Design review: an antibody Fv against a DUF3850 protein

A lone tyrosine lies midway along the site studied here, a patch of strands and glycine-containing loops edged with charged residues. The target was a DUF3850 domain-containing protein from Hyphomicrobiales.

Target sequence: MERLTSANSQKSSAHSRGEEPRQPLVHRVKSWPHLFEATLSGAKTHDMRRATDRDYQVGDILCLEEFEPGSGAYTGRELKLRITYVTSAEFPCALSGEGLSEGYCILSIKPVASDN

Starting Fv: VH: DVQLQESGPSLVKPSQTLSLTCSVTGDSITRAGWSWIRKFPGNRLEYMGYVSNTGSSNYNPSLKSRISITRDTSKNQYYLDLNSVTTEDTATYYCANNHFAYWGQGTLVTVSA VL: DIVLTQSPATLSVTPGNSVSLSCRASQSVEKALHWYQQKSHESPRLLIKAASTRESGIPSRFSGSGSGTDFTLSINSVETEDFGMYFCQQTDERPVTFGGGTKLEIK

Computed backbone of the complex, before any changes:
């Protein structure tokens, strides 16, 4: 049996939408303080988001911007994370029963280095 | 008790770069985000942007091609640079924390030939 | 950008009377709407955060209400130190934007 060198499966979703491969995007999203801290500490390594008007892809940057609902304001803290995997209703987990509601996704995330 | 103080020139010629410093005392600038705001003649306020706890910056899109907000953590200062100014950039410039609870006293910058 | 429209532009009042200032957003900002006072030659002073929460040290005659697109700052029994400019600000969506202001002046 010959060695298989198939390397193109990761691009199939881009081709199914008729898109060329794109530069990674930065997605800026609100994060409430306790969830922000959990992600900052490394305890929380995923983020659940509505994706009805967003195209989250592996390699994109998720930028969490800390937002205090009590003060109604951003604190000015941010945290940048690389998206390493996307779980969605289109590509569900094999063991999910009811599955993920349409229009939602779970982003697996990994810290990136900070600037300055 | 956090205090902010703007400093820089009061007069800048058209086409030059407007450069301001905000000195922060009473807290480390690495713990939060810090903003620049300006008020034009006629009392219109404009949010210009901020520098984050990690030193990254976010700008009002109306200024994105001309603005730079940076910091020096060793001096506990952050800076505004606004390139290619015109007389329409004449305003009072304020620094503030990202909750807008602490403001500097403001500095008037006039852009005139 | 979210546009905040303040009305009236100028409000003349005799001290002791009560007033209401309006701020209307071009889209919902939920409760991320804040009110500032600015007197001549001073920096803006935060009065009300998150639509209705009075900032520490602000007199109880100041109150805020509303959510979504329509917001009100109320001043019961205006005092002479209350005259000046009042601005609303939204922080729900970037860029942060301010209203055009209401000037509160003595009648």
């Amino acid at each position: 049996m010959e060695r298989l060198t198939s390397a193109n499966s990761q691009k199939s979703s881009a081709h199914s939408r008729g898109e060329e491969p794109r530069q990674p995007l930065v997605h800026r999203v609100k994060s409430w303080p306790h969830l922000f801290e959990a992600t900052l500490s490394g305890a929380k390594t995923h983020d659940m988001r509505r994706a009805t008007d967003r195209d989250y892809q592996v390699g994109d940057i998720l930028c969490l911007e800390e937002f205090e609902p009590g003060s109604g304001a951003y604190t000015g803290r941010e945290l940048k994370l690389r998206i390493t995997y996307v779980t969605s209703a289109e590509f569900p987990c094999a063991l999910s029963g009811e599955g993920l509601s349409e229009g939602y996704c779970i982003l697996s995330i990994k810290p990136v280095a900070s600037d300055n | 008790d956090v205090q902010l103080q703007e400093s820089g020139p009061s007069l800048v010629k058209p086409s030059q770069t407007l450069s301001l410093t905000c000195s922060v005392t009473g807290d480390s600038i690495t713990r939060a985000g810090w903003s620049w705001i300006r008020k034009f003649p006629g009392n219109r306020l404009e949010y210009m942007g901020y520098v984050s706890n990690t030193g990254s910056s976010n700008y009002n899109p109306s200024l994105k091609s001309r603005i730079s907000i940076t910091r020096d953590t060793s001096k506990n200062q952050y800076y505004l640079d606004l390139n290619s100014v015109t007389t329409e950039d004449t305003a009072t410039y304020y620094c503030a924390n990202n909750h807008f609870a602490y403001w500097g006293q403001g500095t008037l910058v006039t852009v005139s030939a | 950008d979210i546009v905040l429209t303040q009305s009236p532009a100028t409000l003349s009042v005799t001290p002791g009377n009560s007033v209401s200032l309006s701020c209307r957003a071009s889209q919902s900002v939920e409760k991320a709407l804040h009110w500032y006072q600015q007197k001549s030659h001073e920096s803006p002073r935060l009065l009300i955060k998150a639509a209705s929460t009075r900032e520490s040290g602000i007199p109880s005659r100041f109150s805020g209400s509303g959510s979504g697109t329509d917001f009100t700052l109320s001043i019961n029994s205006v005092e002479t130190e209350d005259f000046g400019m009042y601005f609303c600000q939204q922080t729900d969506e970037r860029p942060v934007t301010f209203g055009g202001g209401t000037k509160l002046e003595i009648k």

H: and L: mark the binder's heavy and light chains, and unprefixed residues belong to the target. Numbering is sequential along each chain. All structures and effects on binding were computed, not measured in an experiment. Each design was compared with its parent, the best design up to that point, and a change was carried forward only where stated.

1. H:G33Y, in CDR-H1, was predicted to diminish binding. The glycine had made a backbone-to-backbone hydrogen bond with Thr75, and with tyrosine the complex could not be modelled reliably. Such a close approach of two main chains probably left no room for an aromatic ring.

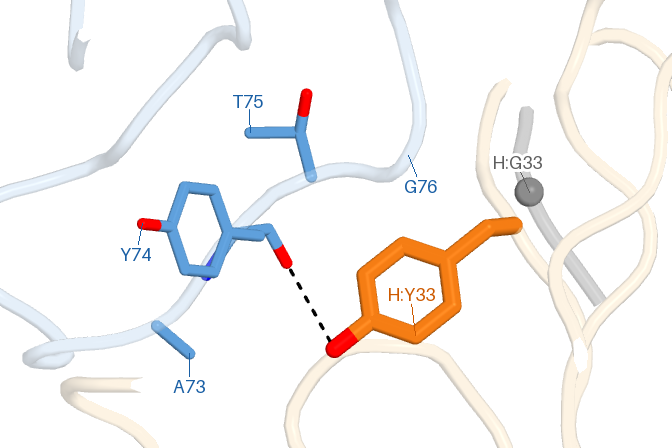
H:G33Y beside Tyr74, Thr75 and Gly76, with the old residue in gray, the new one in orange and the target's residues in blue. Here and below, any dashes link polar atoms that lie close in one sampled model; the description keeps to bonds found in a majority of the models.

2. L:A32P, in CDR-L1, was predicted to be harmless. Alanine had rested against Gly72, and proline kept that contact while also reaching Phe67. The added nonpolar contact brought no evident benefit.

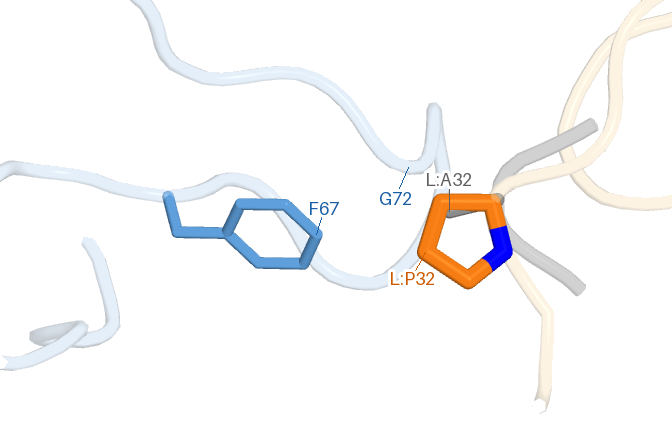
L:A32P with Phe67 and Gly72.

3. With L:A50Y, in CDR-L2, the design was expected to be a weaker binder. Alanine had sat against Ser71 in a target loop, whereas the tyrosine design had no dependable placement on the target. The ring may have been too large for the space beside that loop.

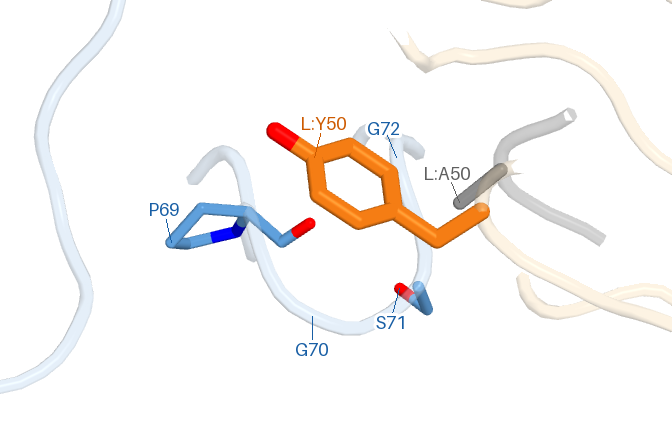
L:A50Y next to the stretch from Pro69 to Gly72.

4. L:A50V left predicted binding about the same. Valine kept the contact with Ser71, which H:His99 now touched too, but L:His34 lost its hydrogen bond to the Gly72 backbone. The position seemed to accept modest extra bulk, though not as much as a tyrosine.

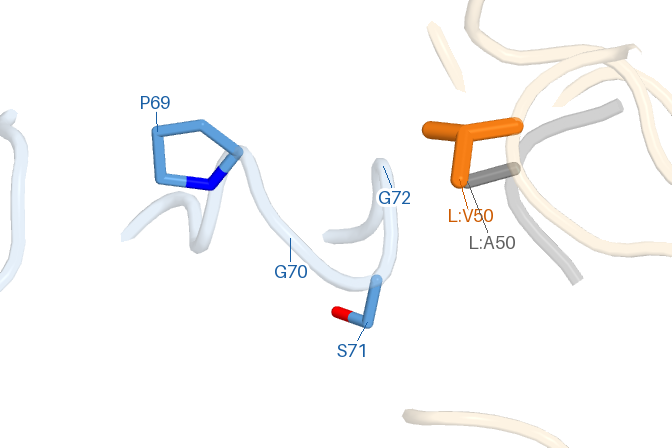
L:A50V with Pro69, Gly70, Ser71 and Gly72.

5. H:N53G, in CDR-H2, brought a predicted loss. Asparagine had paired its backbone with that of Gly76, lain against Arg77 and hydrogen-bonded to the Glu78 backbone. The glycine design gave no trustworthy model of the complex. Removing the side chain plausibly cost contacts and loosened the binder's loop.

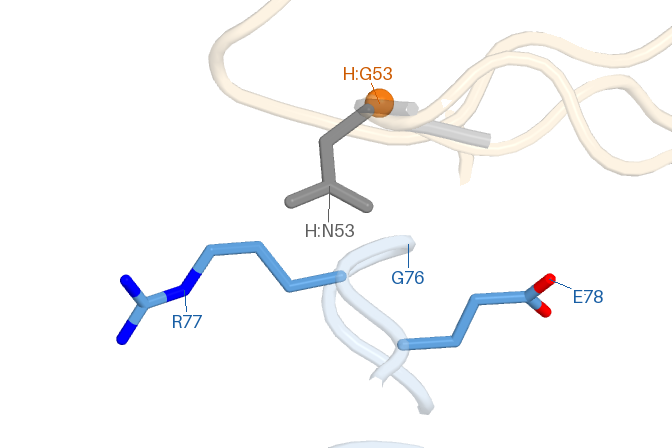
H:N53G alongside Gly76, Arg77 and Glu78.

6. L:D92G, in CDR-L3, was predicted to be neutral. The aspartate's salt bridge with Lys30 disappeared, while the hydrogen bond from the binder's backbone to that lysine survived, and L:Thr91 gained contact with Ala73. The salt bridge apparently contributed little.

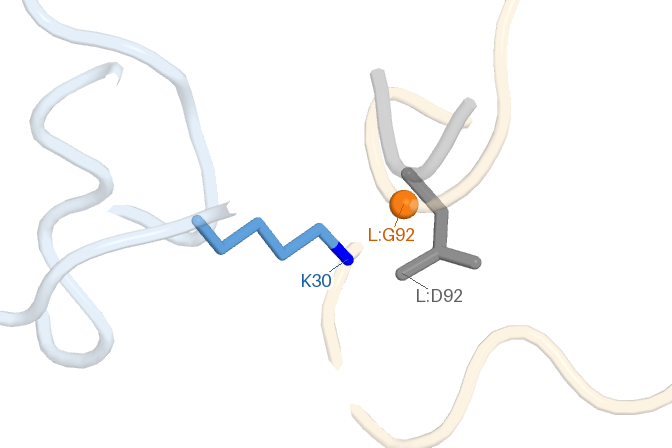
L:D92G opposite Lys30.

7. H:N53S was predicted to be harmless. Serine preserved the backbone pairing with Gly76 and the contact with Arg77, but exchanged the hydrogen bond to the Glu78 backbone for one to the Gly76 backbone. Next door, H:Thr54 gained a hydrogen bond to Glu78. A small polar side chain seemed able to stand in for asparagine where glycine could not.

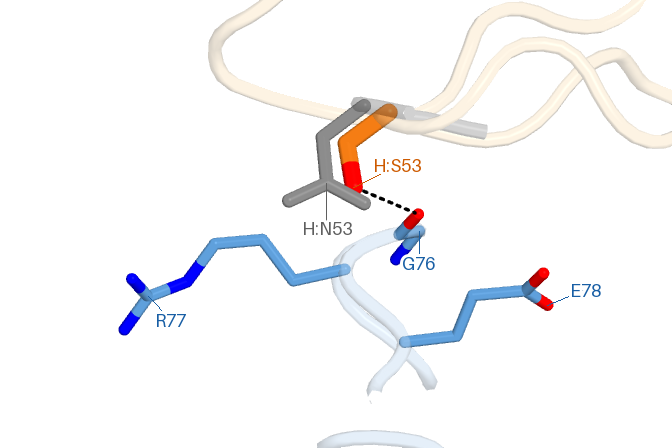
H:N53S with Gly76, Arg77 and Glu78.

8. H:S56G, in CDR-H2, gave neither a predicted gain nor a loss. Serine had hydrogen-bonded to Glu78, which glycine only grazed. The bond was apparently dispensable, perhaps because water can satisfy a surface carboxylate about as well.

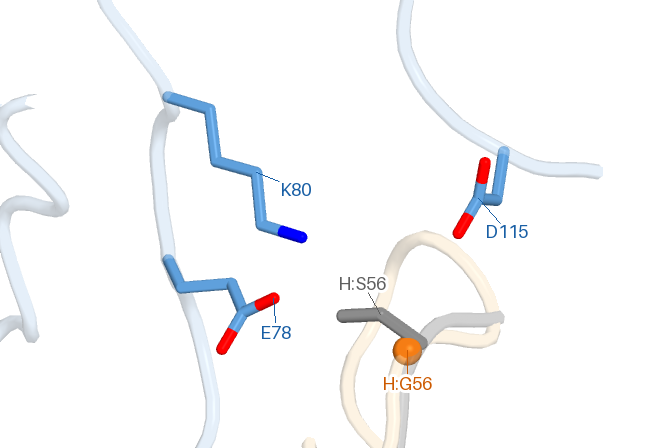
H:S56G near Glu78, Lys80 and Asp115.

9. The design carrying H:H99N, in CDR-H3, was expected to bind about as well as the parent. Histidine had hydrogen-bonded to Glu68 and leaned on Thr75, while the shorter asparagine merely brushed Ala73 and Tyr74. The contacts did not explain why this cost so little.

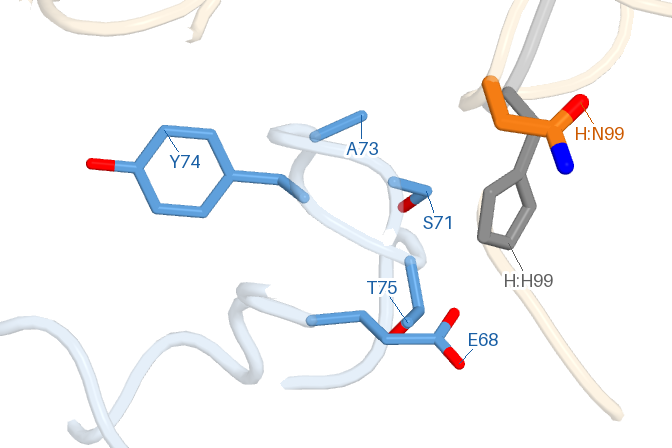
H:H99N among Glu68, Ala73, Tyr74 and Thr75.

10. L:D92Q made no appreciable difference to predicted binding. Like glycine, glutamine gave up the salt bridge with Lys30 and retained the backbone hydrogen bond to it. Two very different neutral replacements thus suggested that the negative charge was optional.

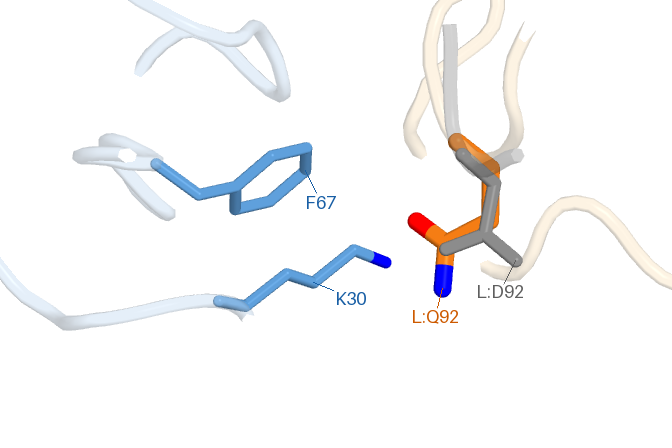
L:D92Q with Lys30 and Phe67.

11. L:R94K, in CDR-L3, was predicted to boost binding, and this design became the parent. Arginine had formed a salt bridge with Glu65 while lying close to the like-charged Arg28. Lysine did both and also settled against Tyr74. Its slimmer chain probably fitted along the ring while still bringing a positive charge to the glutamate.

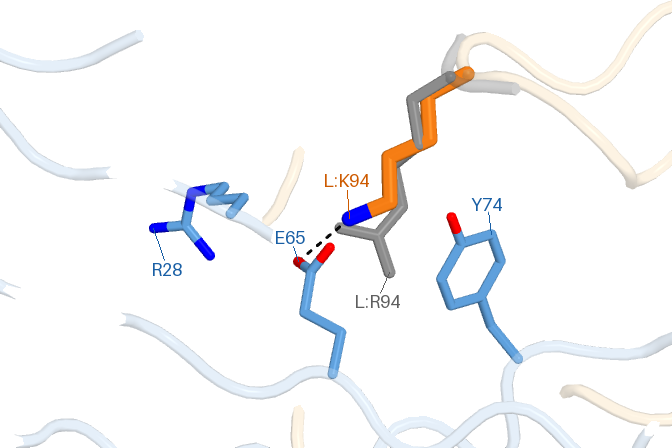
L:R94K with Arg28, Glu65 and Tyr74.

12. H:N53L produced a large predicted loss. Asparagine's contacts with Gly76, Arg77 and Glu78 gave way to a complex too uncertain to interpret. Leucine is similar in size, but its branched, nonpolar side chain cannot form hydrogen bonds, which likely made it a poor partner for this stretch of polar backbone.

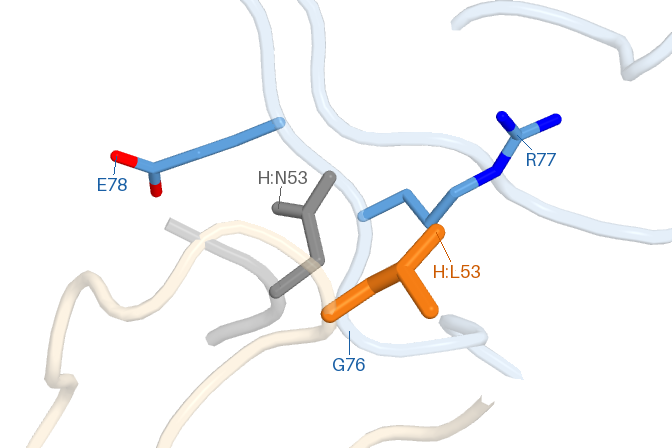
H:N53L laid onto the parent's pose, beside Gly76, Arg77 and Glu78.

13. L:T91D, in CDR-L3, was predicted to be harmful. Threonine had hydrogen-bonded to the Gly72 backbone. Aspartate instead touched Ala73 and bonded to the Tyr74 backbone, and H:Asn98 picked up a contact with Gly76. These additions may not have repaid the lost bond and the cost of partly burying a charge.

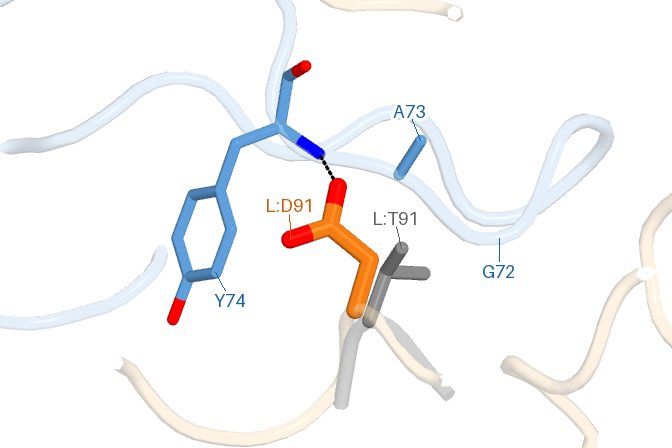
L:T91D next to Gly72, Ala73 and Tyr74.

14. With H:N53D, the design was expected to be a stronger binder, and it became the parent, retaining L:R94K. Aspartate made the same contacts with Gly76, Arg77 and Glu78 as asparagine had. Elsewhere, H:Asn98 gained a hydrogen bond to the Tyr74 backbone and L:Ala32 lost touch with Gly72. That new bond may have helped, as may a negative charge near Arg77, although no salt bridge appeared.

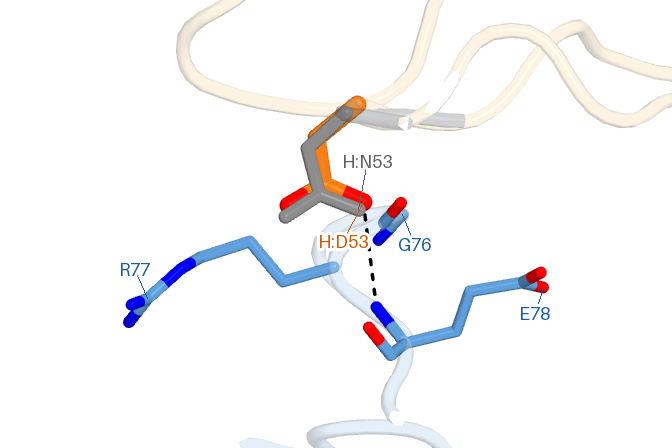
H:N53D against Gly76, Arg77 and Glu78.

15. H:A32G, in CDR-H1, was predicted to be harmless. Both residues only skimmed Thr75, Gly76 and Arg77, so the methyl group probably had little to do at the interface. H:Thr54 gained contact with Glu78, while H:Tyr50 lost contact with Gly76.

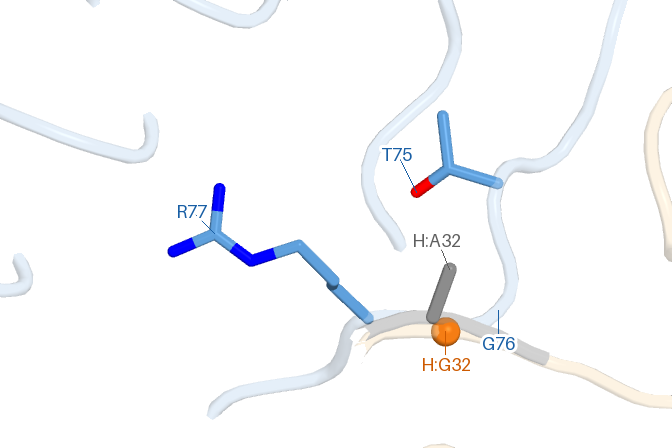
H:A32G near Thr75, Gly76 and Arg77.

16. L:V96F, in CDR-L3, gave a predicted gain and was kept. Valine had made no consistent contact with the target, whereas phenylalanine reached Tyr74. The larger side chain probably filled unused space, setting one aromatic ring against another.

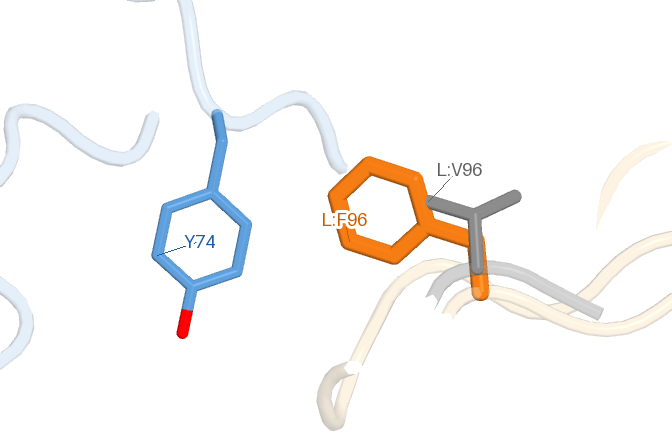
L:V96F beside Tyr74.

The best design overall was design 16, carrying H:N53D/L:R94K/L:V96F. It was expected to be a much stronger binder than the starting Fv, and its interface was modelled with confidence.

Final Fv: VH: DVQLQESGPSLVKPSQTLSLTCSVTGDSITRAGWSWIRKFPGNRLEYMGYVSDTGSSNYNPSLKSRISITRDTSKNQYYLDLNSVTTEDTATYYCANNHFAYWGQGTLVTVSA VL: DIVLTQSPATLSVTPGNSVSLSCRASQSVEKALHWYQQKSHESPRLLIKAASTRESGIPSRFSGSGSGTDFTLSINSVETEDFGMYFCQQTDEKPFTFGGGTKLEIK

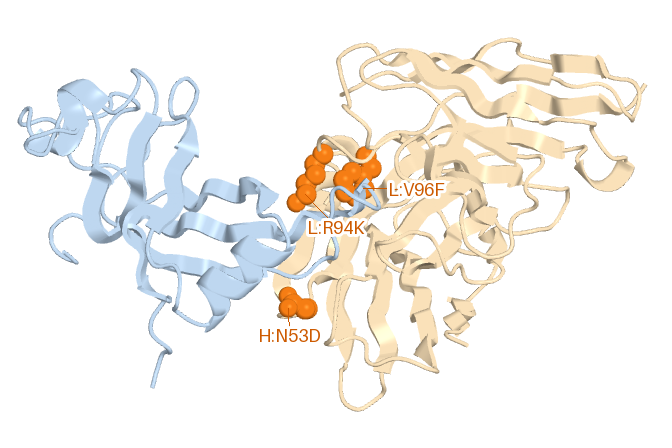
The whole final complex, with the target in pale blue, the binder in pale orange and the side chains of H:N53D/L:R94K/L:V96F as orange spheres.

The predictions favored a binder that followed the target's backbone from Gly72 to Glu78 with hydrogen bonds. In the final model, L:His34 and L:Thr91 bonded to the main chain at Gly72, H:Asn98 at Tyr74, H:Gly33 at Thr75, and H:Asp53 at Gly76 and Glu78. Position H:53 called for a short polar side chain, with aspartate preferred to asparagine or serine. Packing around Tyr74 was also favored, from an aromatic ring at L:96 and from a lysine at L:94 that paired with Glu65. The side-chain bonds from L:92 to Lys30, H:56 to Glu78 and H:99 to Glu68 could each be given up singly at little predicted cost.

The models argued for keeping glycine at H:33, a small residue such as alanine or valine at L:50, and threonine at L:91. The changes to avoid, on these predictions, were a bulky ring at H:33 or L:50, aspartate at L:91, and glycine or, above all, leucine at H:53.